# Editing a minibinder against a Bacteroidota ATP-binding protein

Our target was an ATP-binding protein from Bacteroidota, possibly one domain of it: MSFSLDTWYDNLSKSDVLFTYKGAITSELITDSLEIIENKLQESNFNPKHTKKLYNVLVESLQNLYHHSDLYKFNGTPSKYVVFTILKQGDSFKVITGNFIKKDKIHFIKDRIEQLNSLSNEEIKALYKMVLNNDEFSEKGGGGLGMIDIVKRTDSKLEYCFEKFAEDIYFYIFGFNV

We started from this minibinder: MIKWSKLIYSLRLLAEKLIKLLKKAKKKGNKEMAKEIKKYIKLVLNAYSNDDDEYTDEEKQEIIEAAREFIKWVKKQ

Co-folded model of the target and the binder:
């Protein structure tokens, strides 16, 4: 095993970081993180329409981490241990998340990302409208709306990587530009 | 004054709660309740999905309050 979460995280922190977190995710963390990020963006001269777009995709990203992270005993107590990082890249942002997942979830996540990456902007808009109008499409754990909303708002390709961390446990890295 | 991030997060959580209630109503065969819940899901998701200019922050807050009262009513049925 050559993957080191701490090394990977430390390398992210060498970039121009707007916000970063490594640890257990809770509903309180989500609320606190969104408030901190909003305060930082209000102190800066970023375009307000762009920052509202960022808030929306951050809500989806954080909900995704909260609902879909598997419990893993990292540093003692089992928790939904995650990484959530926002990098500044000139006038744009890079959002990067990391969380533990069981091996059997990899194919579902990969297939969903590849599906979304294969769709045109018009196909994404049509899919988003279908999800909004189909009350039964709402899936447990947010995979249905979350990534679609991100692509619809950002027009970004979704980046992903699966790093084997232990038998049957992977560290899932997810990224997109805003 | 409610921060934008809290406004959007509230709408997202309300949508999730309403969707769970819809599934319960459909499972029980309560078609009239399911119809009412669908109306609120559309209202909340439209407010959530809208970036600018269709819904003011005040209108979003009103939708949040209405959805919360509706959920409270549904749970007492």
């Amino acid at each position: 095993m050559s993957f080191s979460l701490d090394t990977w995280y430390d390398n992210l922190s060498k970039s121009d970081v707007l916000f970063t977190y490594k640890g257990a995710i809770t509903s309180e963390l989500i609320t606190d993180s969104l408030e901190i990020i909003e305060n930082k963006l209000q102190e800066s001269n970023f375009n307000p329409k762009h920052t509202k777009k960022l808030y929306n995709v951050l809500v989806e990203s954080l909900q995704n981490l909260y609902h879909h992270s598997d419990l893993y005993k990292f540093n003692g107590t089992p928790s939904k241990y995650v990484v959530f990082t926002i990098l500044k890249q000139g006038d744009s942002f890079k959002v990067i998340t990391g969380n533990f997942i069981k091996k059997d979830k990899i194919h579902f996540i990969k297939d969903r990302i590849e599906q979304l990456n294969s769709l045109s902007n018009e196909e994404i808009k049509a899919l988003y409208k279908m999800v909004l109008n189909n009350d039964e499409f709402s899936e447990k754990g947010g995979g249905g709306l979350g990534m679609i909303d991100i692509v619809k708002r950002t027009d970004s390709k979704l980046e992903y990587c699966f790093e084997k961390f232990a038998e049957d446990i992977y560290f899932y890295i997810f990224g997109f530009n805003v | 004054m409610i921060k934008w991030s809290k406004l959007i997060y509230s709408l997202r959580l309300l949508a999730e709660k309403l969707i769970k209630l819809l599934k319960k109503a459909k499972k029980k065969g309560n078609k009239e309740m399911a119809k009412e819940i669908k109306k609120y899901i559309k209202l909340v998701l439209n407010a959530y999905s809208n970036d600018d200019d269709e819904y003011t922050d005040e209108e979003k807050q009103e939708i949040i309050e209405a959805a919360r009262e509706f959920i409270k009513w549904v749970k007492k049925q």

All structures and binding outcomes here were predicted by computation rather than measured.

## Arg12→Phe/Leu13→Val/Glu16→Trp/Asp57→Leu

Let's begin in the binder's first helix. Arg12 formed a salt bridge with target Glu60, Glu16 hydrogen-bonded to target Gln63 and His67, and Leu13 grazed that glutamine. In the third helix, Asp57 brushed target Lys52.

The predicted interface was worse than that of the parent sequence, meaning the best design so far. No reliable pose emerged, but replacing two charged, bonded side chains with aromatics plausibly hurt.

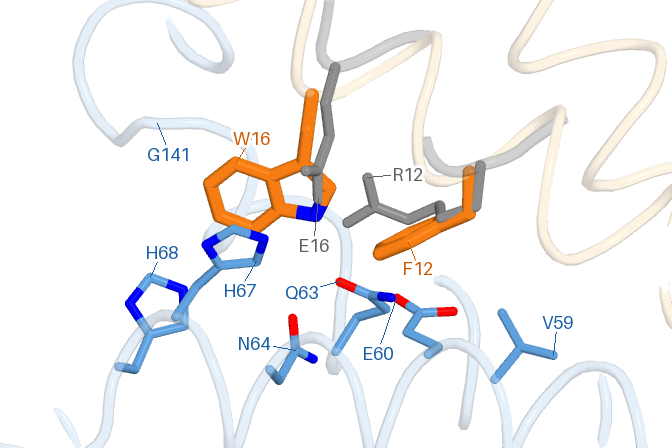
Arg12→Phe/Glu16→Trp near target Glu60, Gln63 and His67, with old side chains gray, new ones orange and target residues blue. In every panel, a dashed line is a polar contact in that particular model; the text counts only contacts that most of the models share.

## Trp4→Tyr/Lys23→Ala

Binder Trp4 lay against target Lys52 and Tyr55, while binder Lys23 skimmed target Ser138 and Glu139.

According to the structural model, binding was about the same, so the parent sequence stayed. Tyrosine kept tryptophan's contacts, suggesting that one ring sufficed.

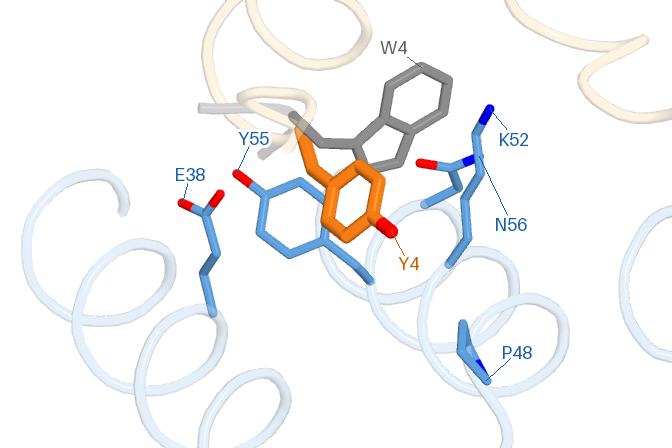
Trp4→Tyr beside target Glu38, Lys52 and Tyr55.

## Ser49→Asp

Now to the binder's second helix, where Ser49 touched target Tyr128 and made a backbone hydrogen bond to target Arg153.

The model said this edit strengthened the interface, and it was carried forward. Aspartate kept the backbone bond and added salt bridges to target Lys152 and Arg153. Matching that positive patch probably explained the gain.

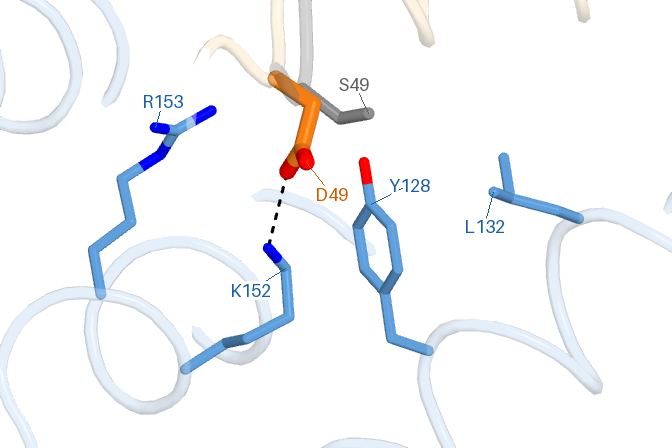
Ser49→Asp with target Tyr128, Lys152 and Arg153.

## Trp4→Met/Ser5→Ile/Ile8→Ser/Tyr48→Gln

Binder Trp4 rested on target Lys52 and Tyr55, and binder Ser5 hydrogen-bonded to target Glu38. Binder Ile8 and Tyr48 both met target Asn56, the tyrosine also reaching target Val59 and Glu60.

Note that these edits were expected to weaken the complex greatly. The binder could not be placed reliably. Losing two rings may have removed too much packing, though no edit was isolated.

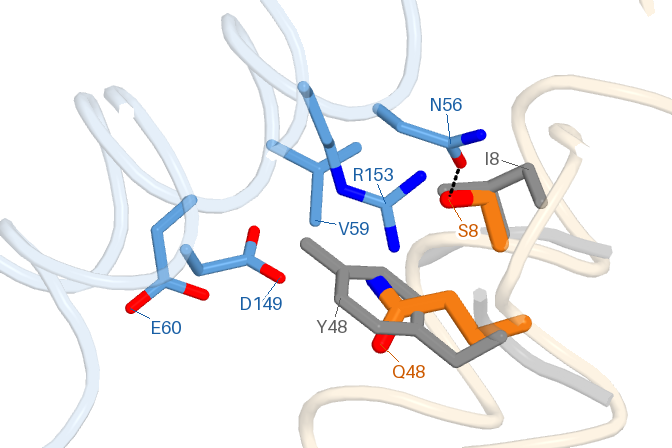
Tyr48→Gln/Ile8→Ser near target Asn56, Val59 and Glu60.

## Lys38→Asn/Asp49→Ser

Both binder residues formed salt bridges: Lys38 with target Asp135, and Asp49 with target Lys152 and Arg153.

The pair was a predicted loss for binding. The asparagine hardly reached target Asp135, and the serine offered hydrogen bonds without charge. Undoing the earlier aspartate gain probably contributed.

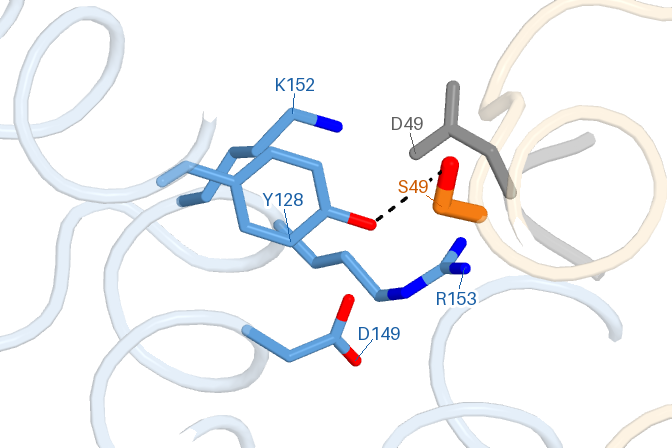
Asp49→Ser among target Tyr128, Lys152 and Arg153.

## Trp4→Tyr/Tyr9→Leu

Binder Trp4 still lay on target Lys52 and Tyr55. Binder Tyr9 covered target Ile30, Leu34 and Val59 and hydrogen-bonded to target Gln63.

This design's predicted affinity increased, and both edits joined the parent sequence. The new tyrosine preserved tryptophan's contacts, while leucine kept the three hydrophobic partners without the hydrogen bond. That greasy patch may prefer an aliphatic side chain, although leucine was never tested alone.

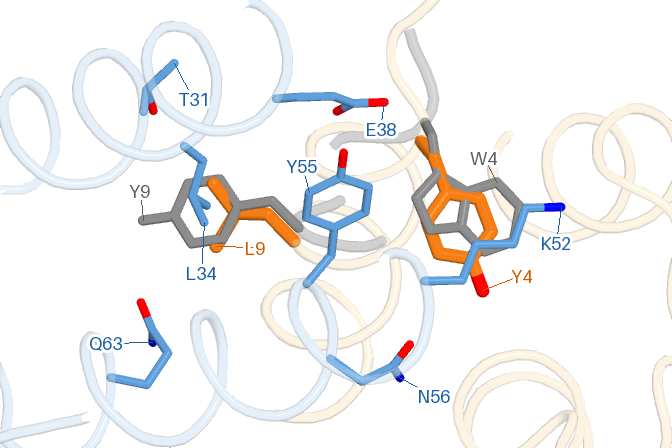
Trp4→Tyr/Tyr9→Leu with target Leu34, Lys52, Tyr55 and Gln63.

## Tyr48→His

Binder Tyr48 leaned on target Glu60 and hydrogen-bonded to it.

The predicted interface was roughly equal to that of the parent sequence, which was retained. Histidine kept only a backbone bond to target Arg153, so the bond to the glutamate seemed dispensable.

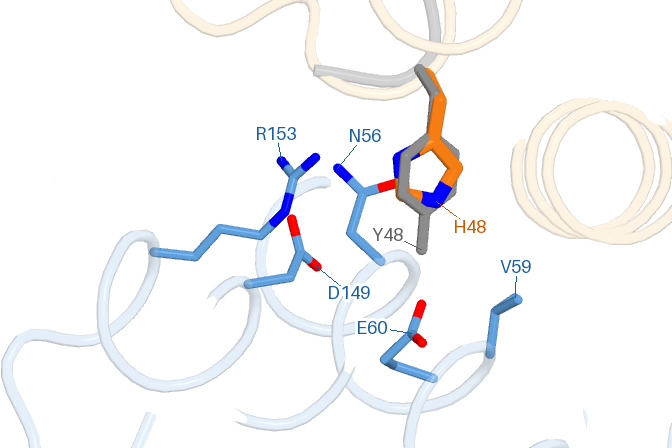
Tyr48→His near target Asn56, Glu60 and Arg153.

## Tyr4→Gly/Ile8→Leu/Leu22→Phe/Asp57→Glu

Binder Tyr4 and Ile8 together covered target Lys52, Tyr55, Asn56 and Val59. Binder Asp57 paired with target Lys52, and binder Leu22 had no steady partner.

According to the structural model, binding decreased sharply, leaving no trustworthy pose. Glycine is a reasonable suspect, since it removes the ring and tends to destabilize helices, but four things changed at once.

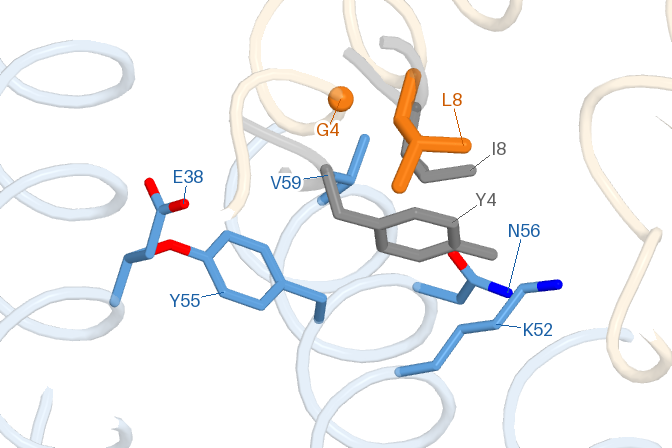
Tyr4→Gly/Ile8→Leu beside target Lys52, Tyr55 and Asn56.

## Lys3→Ser/Ser5→Ala/Ile8→Leu/Tyr48→Phe

Binder Lys3, just before the first helix, hydrogen-bonded to target Asn39 and Gln42. Binder Ser5 and Tyr48 bonded to target Glu38 and Glu60 respectively, and binder Ile8 touched target Asn56 and Val59.

The model said the interface strengthened, and all four edits were kept. The new serine bonded to target Glu38, alanine stayed against target Leu34 and Tyr55, and leucine met target Tyr55 and Asn56. Phenylalanine spread across target Asn56, Val59 and Glu60. Better nonpolar packing may have helped, but the credit belongs to the group.

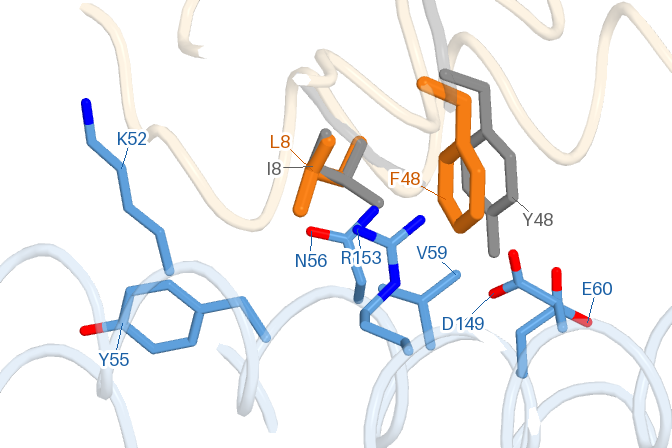
Tyr48→Phe/Ile8→Leu with target Tyr55, Asn56, Val59 and Glu60.

## Lys38→His

Binder Lys38 paired with target Asp135 and bonded to the backbone of target Asn133.

This edit was expected to leave the complex about as stable, and it was not kept. Histidine touched both residues and bonded to the backbone of target Leu132, perhaps offsetting the lost salt bridge.

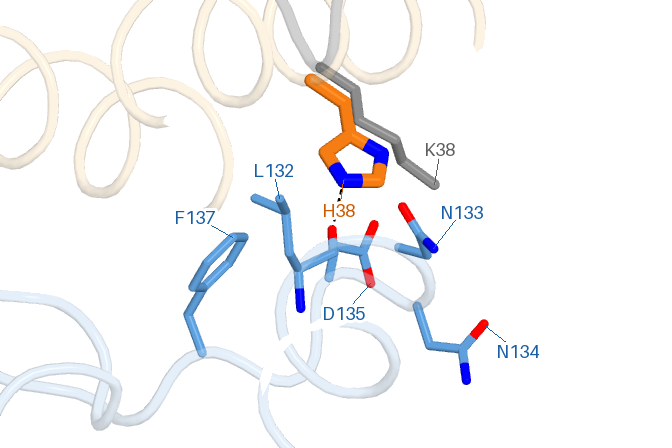
Lys38→His near target Leu132, Asn133 and Asp135.

## Tyr4→Gln/Phe48→Leu/Asp49→Tyr/Asp51→His

The binder's Tyr4 and Phe48 lay along the target helix between Lys52 and Glu60. Binder Asp49 bridged target Lys152 and Arg153, and binder Asp51, in a loop, grazed that lysine.

Together these were a large predicted loss for binding. The new tyrosine reached target Leu132 and Leu145, the aspartate's salt bridges vanished, and the binder shifted. The added packing apparently could not replace what was lost.

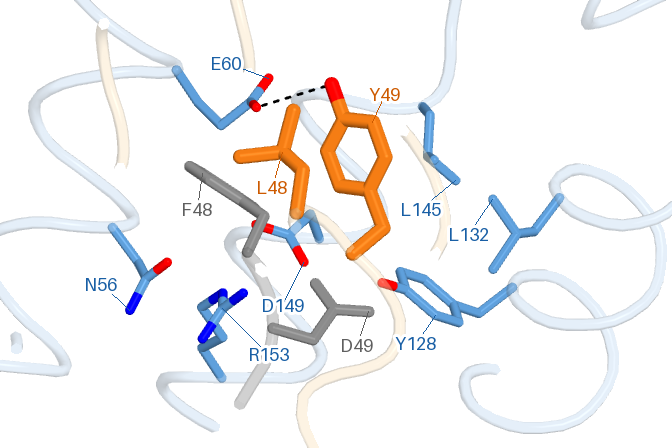
Asp49→Tyr/Phe48→Leu among target Glu60, Tyr128, Leu132 and Arg153.

## Tyr4→Arg

Here the binder's Tyr4 changed alone. It sat on target Lys52 and Tyr55, with a backbone bond to target Glu38.

Predicted affinity fell steeply. Arginine formed a salt bridge with target Glu38 but left target Lys52. The pose moved, and binder Ser3 and Ala5 lost their bonds to that glutamate. So a ring here probably helped seat this end of the helix.

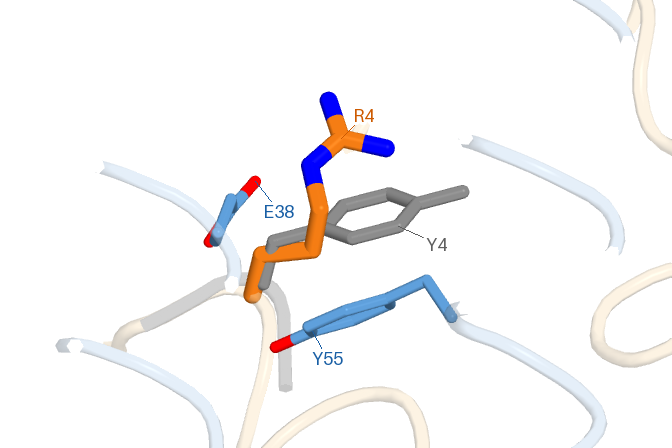
Tyr4→Arg near target Glu38 and Tyr55, with the old binder laid onto the new pose.

## Lys23→Asp

Binder Lys23 touched target Phe137 and bonded to the backbone of target Ser138.

The predicted interface about matched that of the parent sequence, which stayed. Aspartate only brushed target Ser138, suggesting that the lysine's contacts contributed little.

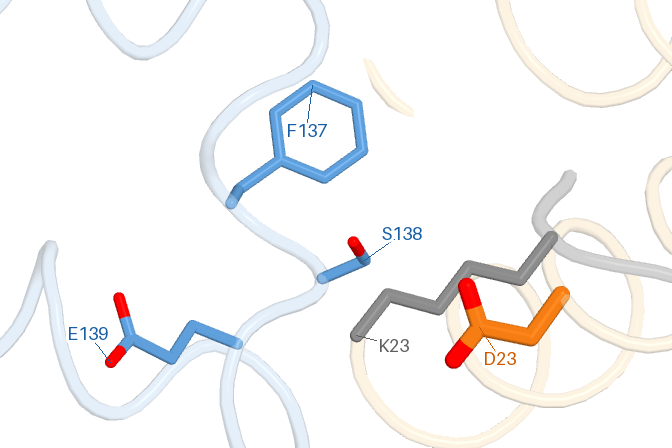
Lys23→Asp beside target Phe137, Ser138 and Glu139.

## Leu9→Tyr/Ile19→Val/Asp49→Phe/Asp53→Asn

Binder Leu9 covered the patch around target Leu34, and binder Ile19 touched target Phe137. Binder Asp49 held its salt bridges, while binder Asp53 skimmed target Lys49 and Lys52.

According to the structural model, binding dropped greatly. Phenylalanine settled against target Tyr128, Leu132 and Leu145, and the binder moved. That echoed the earlier tyrosine at position 49, hinting that a ring suited it poorly, though the other edits may have contributed.

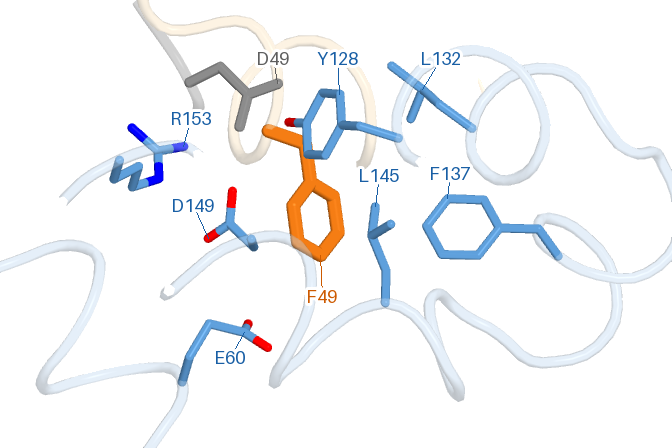
Asp49→Phe among target Tyr128, Leu132, Leu145 and Arg153.

## Phe48→Leu/Asp49→Thr

Binder Phe48 covered target Asn56, Val59 and Glu60, while its neighbor Asp49 paired with target Lys152 and Arg153.

The model said the interface weakened. Leucine lost the ring's packing, and threonine kept hydrogen bonds but no salt bridges. Either loss could have mattered.

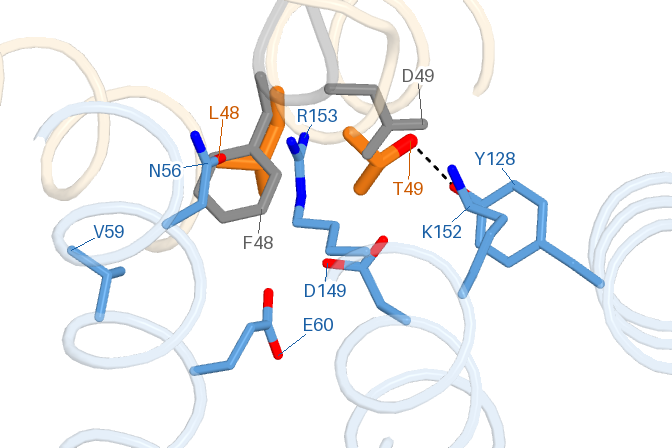
Phe48→Leu/Asp49→Thr near target Asn56, Glu60, Lys152 and Arg153.

## Asp49→Leu

Besides its salt bridges, binder Asp49 hydrogen-bonded to target Tyr128 and sat near a like charge, target Asp149.

Note that this edit was expected to weaken the complex. Leucine rested against target Tyr128 and Asp149, so pairing with the positive residues apparently mattered more than relieving the repulsion.

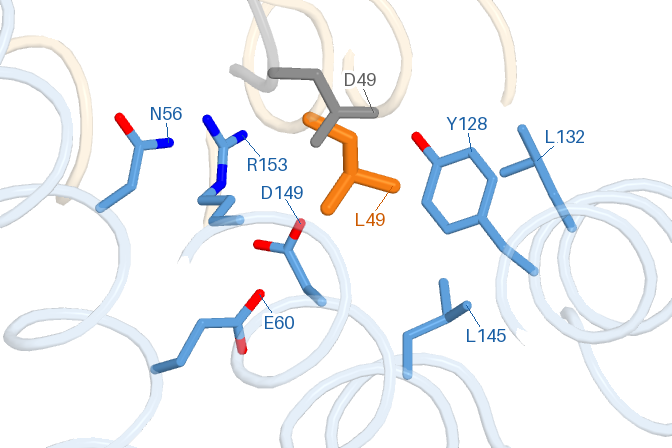
Asp49→Leu with target Tyr128, Asp149 and Arg153.

## Ile2→Met/Leu45→Tyr

Binder Ile2 had no lasting target contact, and binder Leu45 just reached target Tyr128, Leu132 and Leu145.

The pair was predicted to be roughly binding-neutral and was not kept. Methionine found no steady partner, while tyrosine packed against both target leucines. The contacts don't explain why that brought no gain.

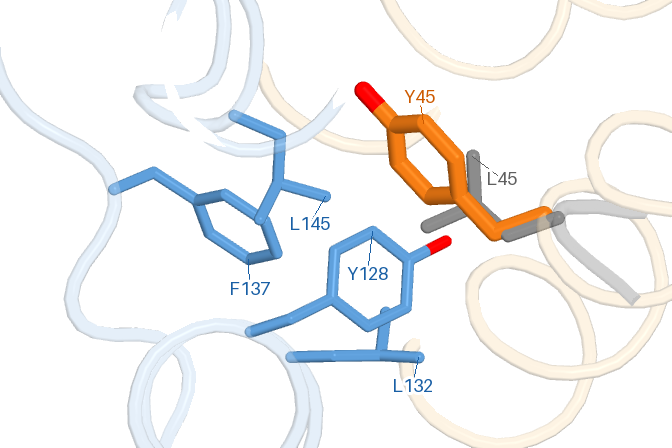
Leu45→Tyr near target Tyr128, Leu132 and Leu145.

## Leu9→Ile/Ile19→Phe

Binder Leu9 contacted target Ile30, Leu34, Val59 and Gln63, and binder Ile19 met target Phe137.

Predicted affinity decreased sharply. Phenylalanine added target Leu132, but isoleucine retained only target Gln63. Branching close to the backbone may have kept it from the hydrophobic patch that leucine and tyrosine both reached, although neither edit was isolated.

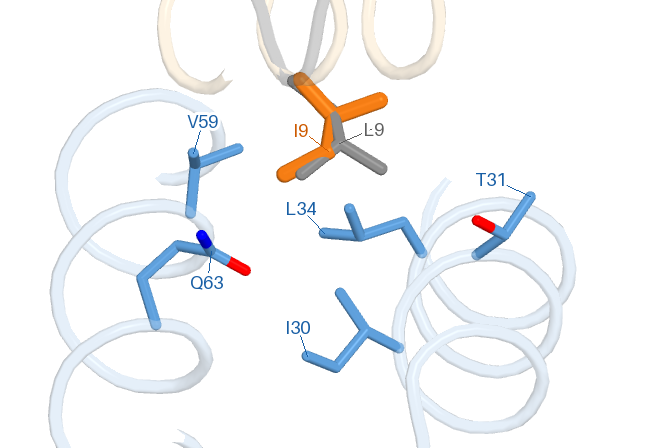
Leu9→Ile with target Ile30, Leu34, Val59 and Gln63.

## What this target wants

The best design combined Lys3→Ser/Trp4→Tyr/Ser5→Ala/Ile8→Leu/Tyr9→Leu/Tyr48→Phe/Ser49→Asp. It had a confidently modelled interface and was predicted to bind far better than the start.

Here is its sequence: MISYAKLLLSLRLLAEKLIKLLKKAKKKGNKEMAKEIKKYIKLVLNAFDNDDDEYTDEEKQEIIEAAREFIKWVKKQ

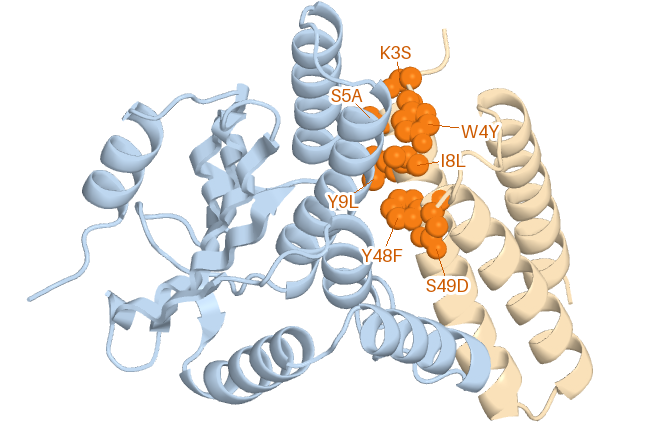
The final complex, with the target pale blue, the binder pale orange and side chains that differ from the start as orange spheres.

So what should you take away? The predictions most clearly favor aspartate at binder position 49, facing target Lys152 and Arg153, and an aromatic ring at position 4, against target Lys52 and Tyr55.

On the evidence of grouped edits, they also favor leucine at binder position 9, over target Ile30, Leu34 and Val59. The same goes for binder Ala5, Leu8 and Phe48 along the target helix bearing Tyr55 and Asn56, with binder Ser3 bonding to target Glu38. Binder Arg12 and Glu16 seemed worth keeping for their polar bonds to target Glu60, Gln63 and His67, whereas binder positions 23, 38 and 45 tolerated change.

Finally, the predictions argue against uncharged residues at binder position 49 and against losing the ring at position 4. More tentatively, they discourage isoleucine at position 9 and nonaromatic side chains at position 48.